# Mutations in a minibinder against an HTH hxlR-type domain-containing protein

The starting design was a helical minibinder of 92 residues, modelled with its first and fourth helices lying against the target, an HTH hxlR-type domain-containing protein.

Target sequence, possibly a single domain of the protein: MTSLSTCAAGRPHDVYDAQCPCRGILDLLADKWSALILGALEGGPMRFGELKRKLEGISPKVLTSCLRRLEDRDLVAREIFAEVPARVEYSLTALGADAAKPLQSLRDWVESNIQRFPDL

Starting binder sequence: SSLEEEGSEIYVELMREYAAEVPELKEFMDNNKSVFGNPTLEQVEDFRREFRRIIAEAKREASSEEELELLEEFEEVMEEVLDEMEREARAR

Folding the sequences together gives this model.
């Protein structure tokens, strides 16, 4: 039975299907650093170094890789200001801003409920 | 993904974010691109020493607070990259 959209195998999109492209997007959004980057950018455009400082513990190589994956999926845009000195900033696209909303709910829940997890 | 592609990726990012606007830094980075592959400990140490000399001079010559802030950010990021390269080289 077919709905308005289908997976690669001609079935409806289903995140429980190992062959569904939804899995790739879910994997990207469920990545800790990707989710935190999207959250950080909700406050406005940020430079590479600002993101690195805000995401305490991320290495430059990991940050670069995460930004590239988000950029490849059109969740984050890189803007180059051709000034002197040149500036590069990262910002949410409209799609990225949409994706950031459910992720904000997840972060809010964790922060509000962390006391319920003993032995941390 | 390959280590060479990942090393090249961070090199490209550093050039794009920071080094292209300061000629001596750009030339230094261009001449030392190979360090971003699989450097020896000695190569990392030599690069770090020369980078520190060049960045210190660039900061003294900065013509605006914005330029100085950019250079300080570059220094911070590069030191972390070099620390990671050093750790990787020691593990071999």
């Amino acid at each position: 039975m077919t709905s308005l959209s289908t997976c690669a195998a001609g079935r409806p999109h289903d995140v429980y299907d190992a062959q569904c492209p939804c899995r790739g997007i879910l994997d990207l959004l469920a990545d800790k650093w990707s989710a935190l980057i999207l959250g950080a950018l909700e406050g406005g455009p940020m430079r590479f170094g600002e993101l690195k400082r805000k995401l305490e513990g991320i290495s430059p190589k990991v940050l670069t890789s995460c930004l590239r994956r988000l950029e490849d999926r059109d969740l984050v845009a890189r803007e180059i200001f051709a000034e002197v000195p040149a500036r590069v900033e990262y910002s949410l696209t409209a799609l990225g801003a949409d994706a950031a909303k459910p992720l904000q709910s997840l972060r809010d829940w964790v922060e509000s409920n962390i006391q319920r997890f003993p032995d941390l | 993904s390959s280590l060479e592609e990942e090393g090249s990726e961070i090199y490209v990012e550093l050039m794009r974010e920071y080094a292209a606007e300061v000629p001596e830094l750009k030339e230094f980075m261009d001449n030392n691109k190979s360090v971003f592959g699989n450097p020896t400990l000695e190569q990392v140490e030599d690069f770090r020493r020369e980078f520190r000399r060049i960045i210190a001079e660039a900061k003294r010559e900065a013509s605006s607070e914005e330029e100085l802030e950019l250079l300080e950010e570059f220094e911070e990021v590069m030191e972390e990259v070099l620390d990671e390269m050093e750790r990787e080289a020691r593990a071999r």

On binder helix 1, I10 rested against target P60 and K61, E9 formed a salt bridge with target R68, and E13 and E17 met target F48 and Y90. On helix 4, V77 and V81 also covered target P60, while L70 touched target P85. Binder E73, E76, E80 and E88 paired with a basic stretch of the target comprising R47, K52, R53 and K61.

All structures and outcomes here were computed, and none was checked by experiment. Each trial was compared with its parent, the best design up to that point.

Trial 1. Mutating E to R at position 88 made the design less likely to bind, by the model. In the parent, this helix 4 glutamate formed a salt bridge with target K61, whereas the variant could not be placed on the target with confidence. Reversing the charge probably turned attraction to the lysine into repulsion. E88 was retained.

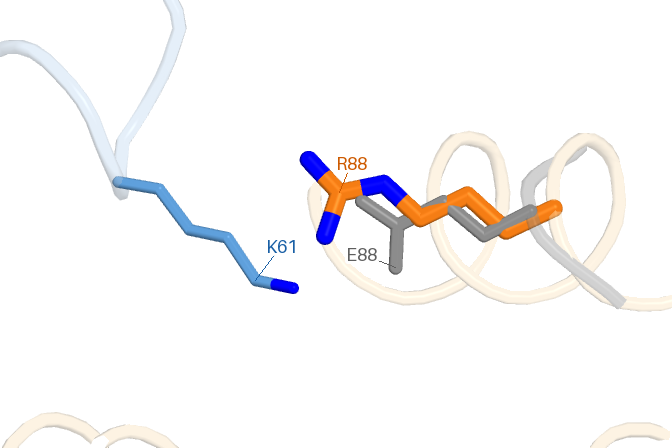
E to R at position 88, laid onto the parent's pose near target K61, with the old side chain gray, the new one orange and target residues blue. Here and below, any dashes link polar atoms that lie close in one sampled model; the discussion ignores those that don't recur across predictions.

Trial 2. With G to N at position 7, the design came out ahead in the prediction. The helix 1 glycine had made no steady target contact, but asparagine hydrogen-bonded to target K61. An amide can accept a hydrogen bond from lysine, and this gain may have outweighed the loss of a salt bridge between binder E76 and target K52. The variant became the parent.

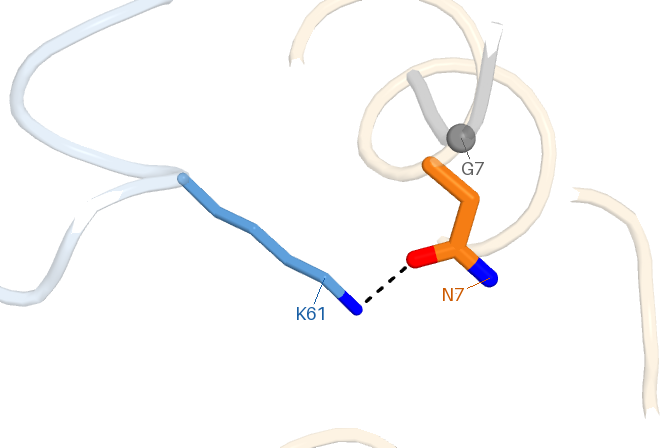
G to N at position 7, beside target K61.

Trial 3. The mutation E to L at position 76 put the design behind in the prediction. On helix 4, E76 had still held a salt bridge with target R53, and with leucine no reliable pose emerged. A hydrocarbon side chain cannot pair with arginine, which plausibly made it a poor match for this basic surface. The parent was unchanged.

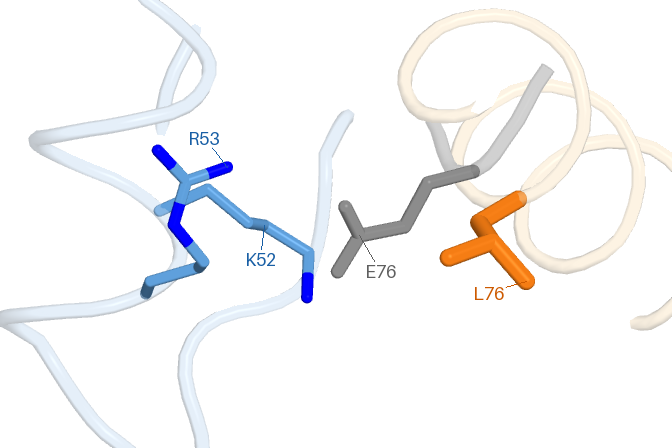
E to L at position 76, with target K52 and R53.

Trial 4. Together, L to Q at position 3 and E to R at position 66 made binding more likely, by the model. Position 3, on helix 1, had no steady target contact before or after. Position 66, on helix 4, had also been unengaged, but arginine formed a salt bridge with target E83, lay against P85 and hydrogen-bonded to the backbone of P85 and A86. This hold on the target loop probably explained the gain, despite the like charge of target R87 nearby, although the mutations were not separated. Both were carried forward.

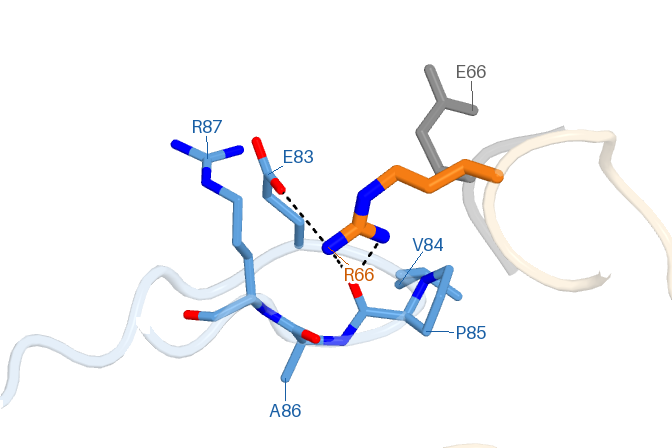
E to R at position 66, with target E83, V84, P85, A86 and R87.

Trial 5. A variant combining E to F at position 17 with R to E at position 66 came out far behind in the prediction. Binder E17 had packed against target F48 and V88, and binder R66 had held the target loop around E83. The variant had no dependable pose. An acid facing target E83 and a bulky ring at position 17 could each have been harmful, and neither was kept.

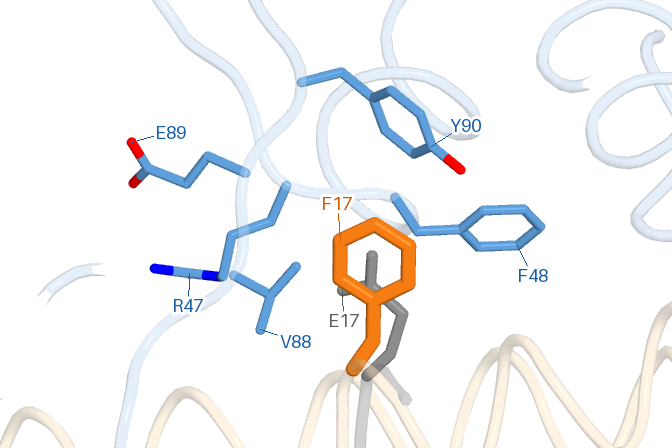
E to F at position 17, with target R47, F48, V88 and Y90.

Trial 6. Changing E to D at position 21 gave a design that the model judged more likely to bind. This binder loop residue kept its contact with target P85 and added a hydrogen bond to the backbone of target A86. Aspartate carries the same charge on a shorter side chain, which may have fitted the spacing between the loops better. D21 was adopted.

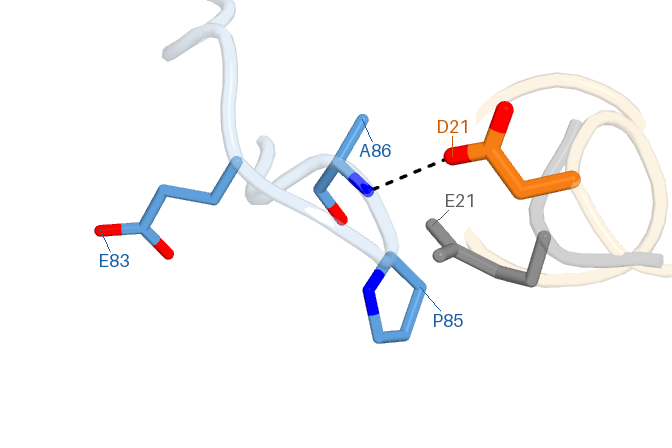
E to D at position 21, near target E83, P85 and A86.

Trial 7. After E to R at position 17, the design was far less likely to bind, by the model. In this parent, E17 formed a salt bridge with target R47 and lay against target F48. The arginine variant found no convincing placement, perhaps because a long cation could not stand in for a carboxylate beside target R47. It was discarded.

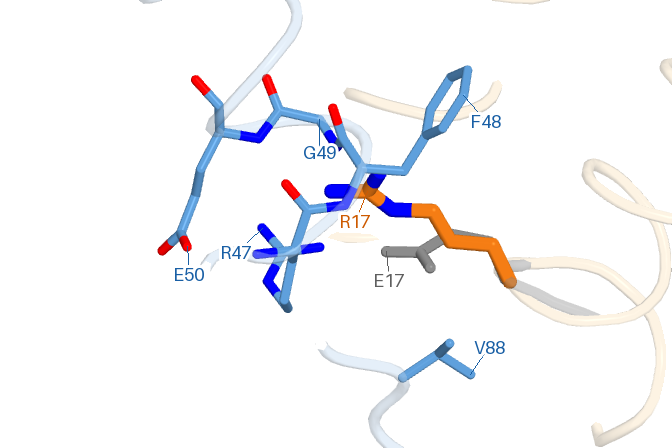
E to R at position 17, laid onto the parent's pose near target R47, F48 and V88.

Trial 8. The mutation E to A at position 13 moved the design ahead in the prediction. The helix 1 glutamate had contacted target F48 and hydrogen-bonded to target Y90, whereas alanine only grazed target T64. Binder E17 gave up its salt bridge with target R47 but gained a hydrogen bond to Y90 and packing against V88, and binder E9 settled against target T64. The smaller residue may have left its neighbours room to fit better. A13 passed into the parent.

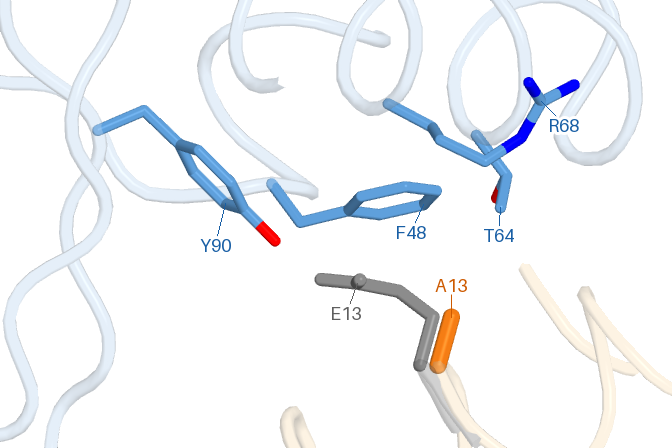
E to A at position 13, with target F48, T64, R68 and Y90.

Trial 9. With V to K at position 77, the design fell far behind in the prediction. The helix 4 valine had rested on target P60, and the lysine variant could not be positioned reliably. A compact nonpolar group suits a proline ring, whereas lysine probably brought charge into that contact, on an already basic face of the target. V77 stayed.

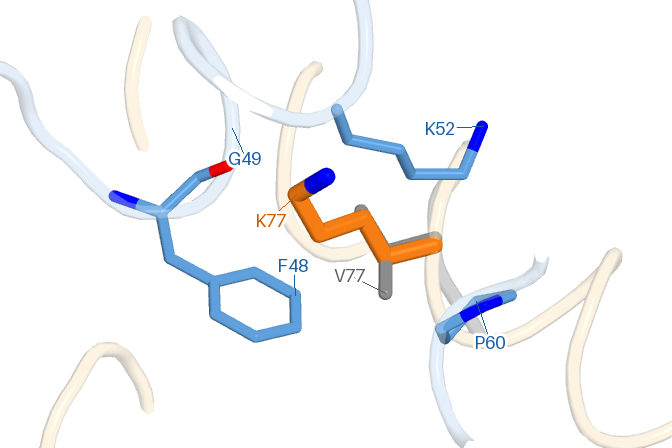
V to K at position 77, laid onto the parent's pose near target F48, K52 and P60.

Trial 10. Mutating L to F at position 70 lowered the modelled likelihood of binding. Either side chain reached from helix 4 to target P85. Binder D21, E76 and V77 gained contacts with target A86, R53 and F48, respectively, but binder R16 lost a hydrogen bond to target Y90 and binder E17 left target F48. The larger ring may have adjusted the fit at the expense of helix 1. Leucine was retained.

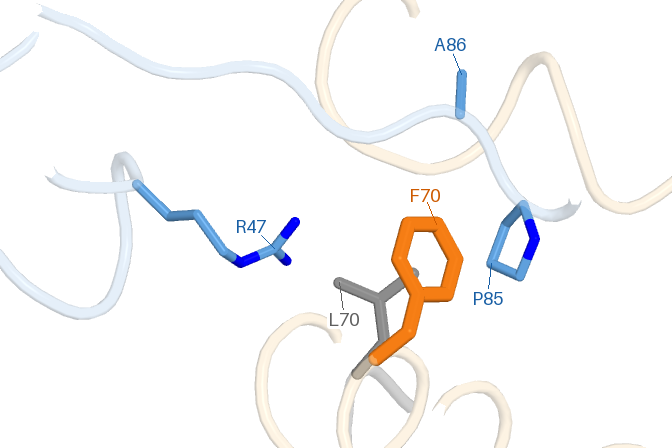
L to F at position 70, with target R47, P85 and A86.

Trial 11. The variant with E to M at position 17 was far less likely to bind, by the model. Glutamate had packed against target F48, V88 and Y90 and hydrogen-bonded to the tyrosine. Methionine instead touched target R68 in a shifted pose, in which binder R16 lost its bond to target Y90, and binder R66 and L70 lost interactions with target P85. As with the earlier replacements here, removing the carboxylate seemed to unseat the binder. E17 was kept.

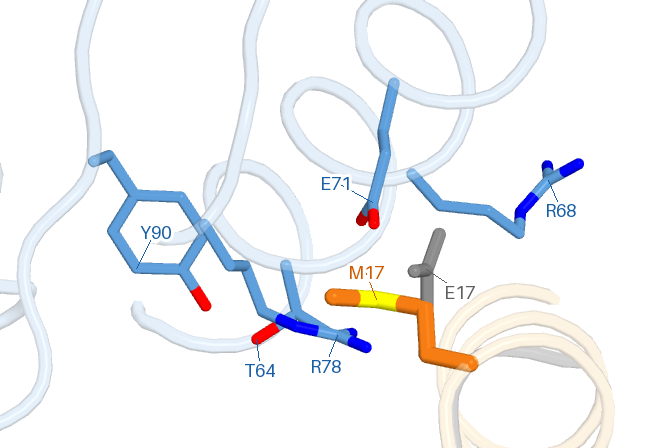
E to M at position 17, with the parent laid onto the new pose near target T64, R68, R78 and Y90.

Trial 12. Changing N to K at position 38 left the design behind in the prediction. This binder loop position made no lasting contact with the target in either form, so the contacts did not explain the result. The mutation was dropped.

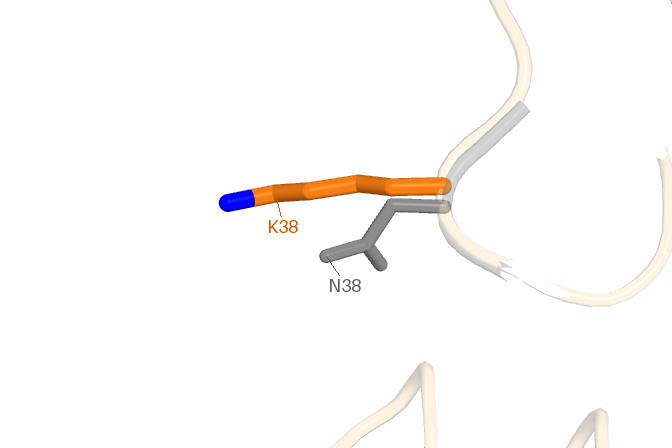
N to K at position 38, with no target residue close enough to be drawn.

Trial 13. Pairing I to F at position 10 with E to F at position 88 made binding far less likely, by the model. Binder F10 kept the isoleucine's contacts with target P60 and K61 and added T64, while binder F88 lost the salt bridge to target K61. Binder Y18 gained contact with target F48, but binder E9 no longer packed against target T64 and R68, and binder R16 lost its bond to target Y90. Crowding along helix 1 and the missing charge pair could both have contributed. The parent stood.

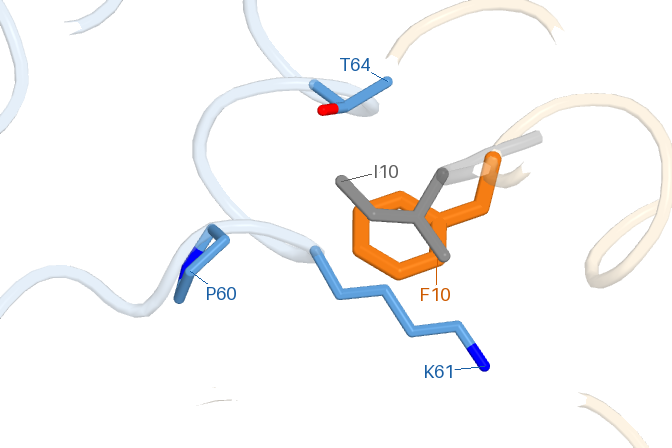
I to F at position 10, with target P60, K61 and T64.

Trial 14. With I to D at position 10, the design came out far behind in the prediction. Isoleucine had lain across target P60 and K61, and the aspartate variant gave no trustworthy pose. Although an acid might pair with lysine, this site apparently depended on nonpolar packing against the proline ring and the lysine's hydrocarbon stem. The variant was set aside.

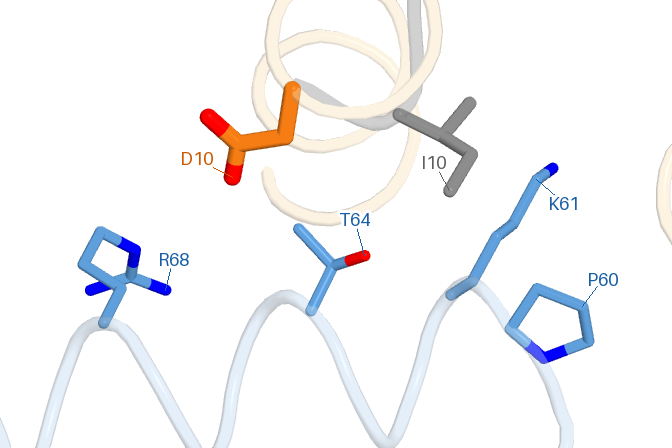
I to D at position 10, laid onto the parent's pose near target P60, K61, T64 and R68.

Trial 15. A design carrying I to M at position 10 and A to V at position 19 was less likely to bind, by the model. Methionine preserved the packing against target P60 and K61, and position 19, also on helix 1, remained without a steady target contact. Binder R16 again lost its hydrogen bond to target Y90. Flexible methionine may have seated the helix less well than branched isoleucine, but an effect of V19 could not be excluded. Neither was adopted.

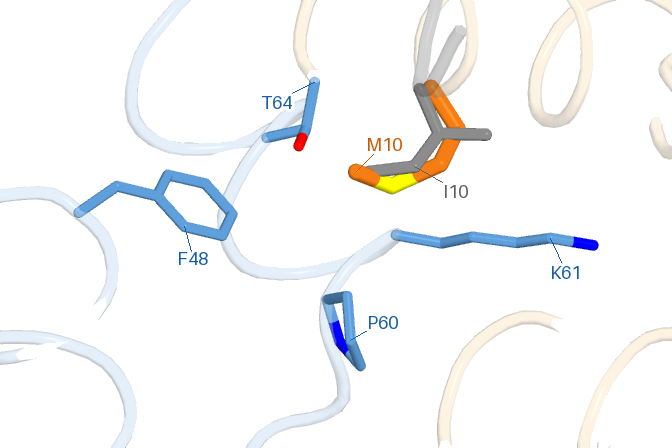
I to M at position 10, with target F48, P60, K61 and T64.

Trial 16. On its own, I to F at position 10 put the design far behind in the prediction. Where isoleucine had fitted against target P60 and K61, phenylalanine left the binder's placement uncertain. The ring was therefore enough to cause a large predicted loss with binder E88 intact, suggesting that shape mattered here as well as hydrophobicity. I10 remained.

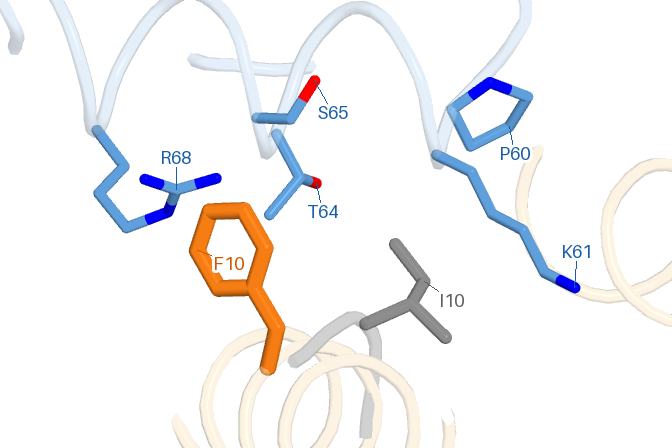
I to F at position 10, laid onto the parent's pose near target P60, K61, T64, S65 and R68.

Trial 17. The mutation V to F at position 81 made the design far less likely to bind, by the model. Valine had packed from helix 4 against target P60, whereas phenylalanine lay on target K61. Binder E9, R16 and E67 lost interactions with target T64, Y90 and P85, respectively. Such scattered losses suggested that extra bulk beside the proline disturbed the wider interface. Valine was kept.

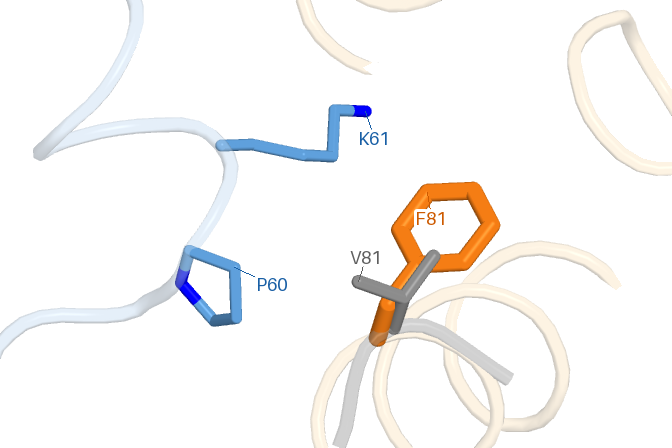
V to F at position 81, beside target P60 and K61.

Trial 18. After R to N at position 66, the design came out behind in the prediction. Arginine had formed a salt bridge with target E83 and a hydrogen bond to the backbone of target P85, but asparagine only brushed target E83 and R87. Binder V77 gained contact with target F48, which evidently did not compensate. The result supported a role for arginine's reach and charge, and R66 was retained.

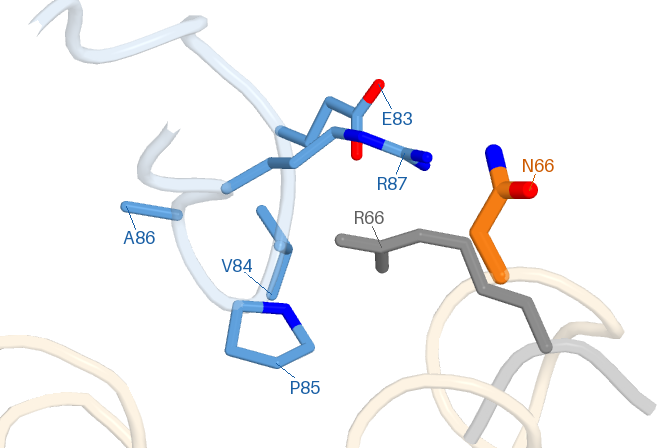
R to N at position 66, with target E83, V84, P85, A86 and R87.

The best design overall was the one from trial 8, which came out far ahead of the start in the prediction and had a confidently modelled interface. It carried L to Q at position 3, G to N at position 7, E to A at position 13, E to D at position 21 and E to R at position 66.

Final binder sequence: SSQEEENSEIYVALMREYAADVPELKEFMDNNKSVFGNPTLEQVEDFRREFRRIIAEAKREASSERELELLEEFEEVMEEVLDEMEREARAR

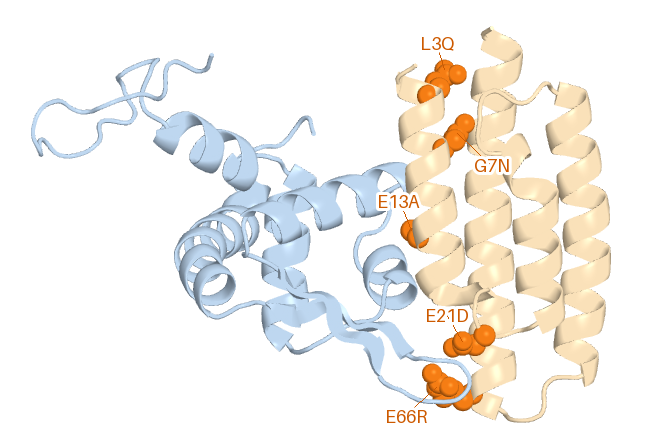
The whole final complex, with the target pale blue, the binder pale orange and the side chains that differ from the start as orange spheres.

Against this target, the predictions favored compact, branched nonpolar side chains around target P60, supplied by binder I10, V77 and V81. Acidic residues bordered this patch: binder E73 paired with target R47 and R53, E80 with target K52, and E88 with target K61, which also hydrogen-bonded to binder N7. Near target F48 and Y90, the preferred arrangement was glutamate at binder position 17 with a small alanine at 13, and the hydrogen bond from binder R16 to target Y90 was lost in several variants that fell behind. The target loop from E83 to A86 was best met by a long, positive side chain at binder position 66, aspartate at 21 and leucine at 70.

The predictions disfavored aromatic bulk at binder positions 10, 70 and 81, charge in the nonpolar patch at 10 or 77, and the replacements tried for the glutamates at 17, 76 and 88.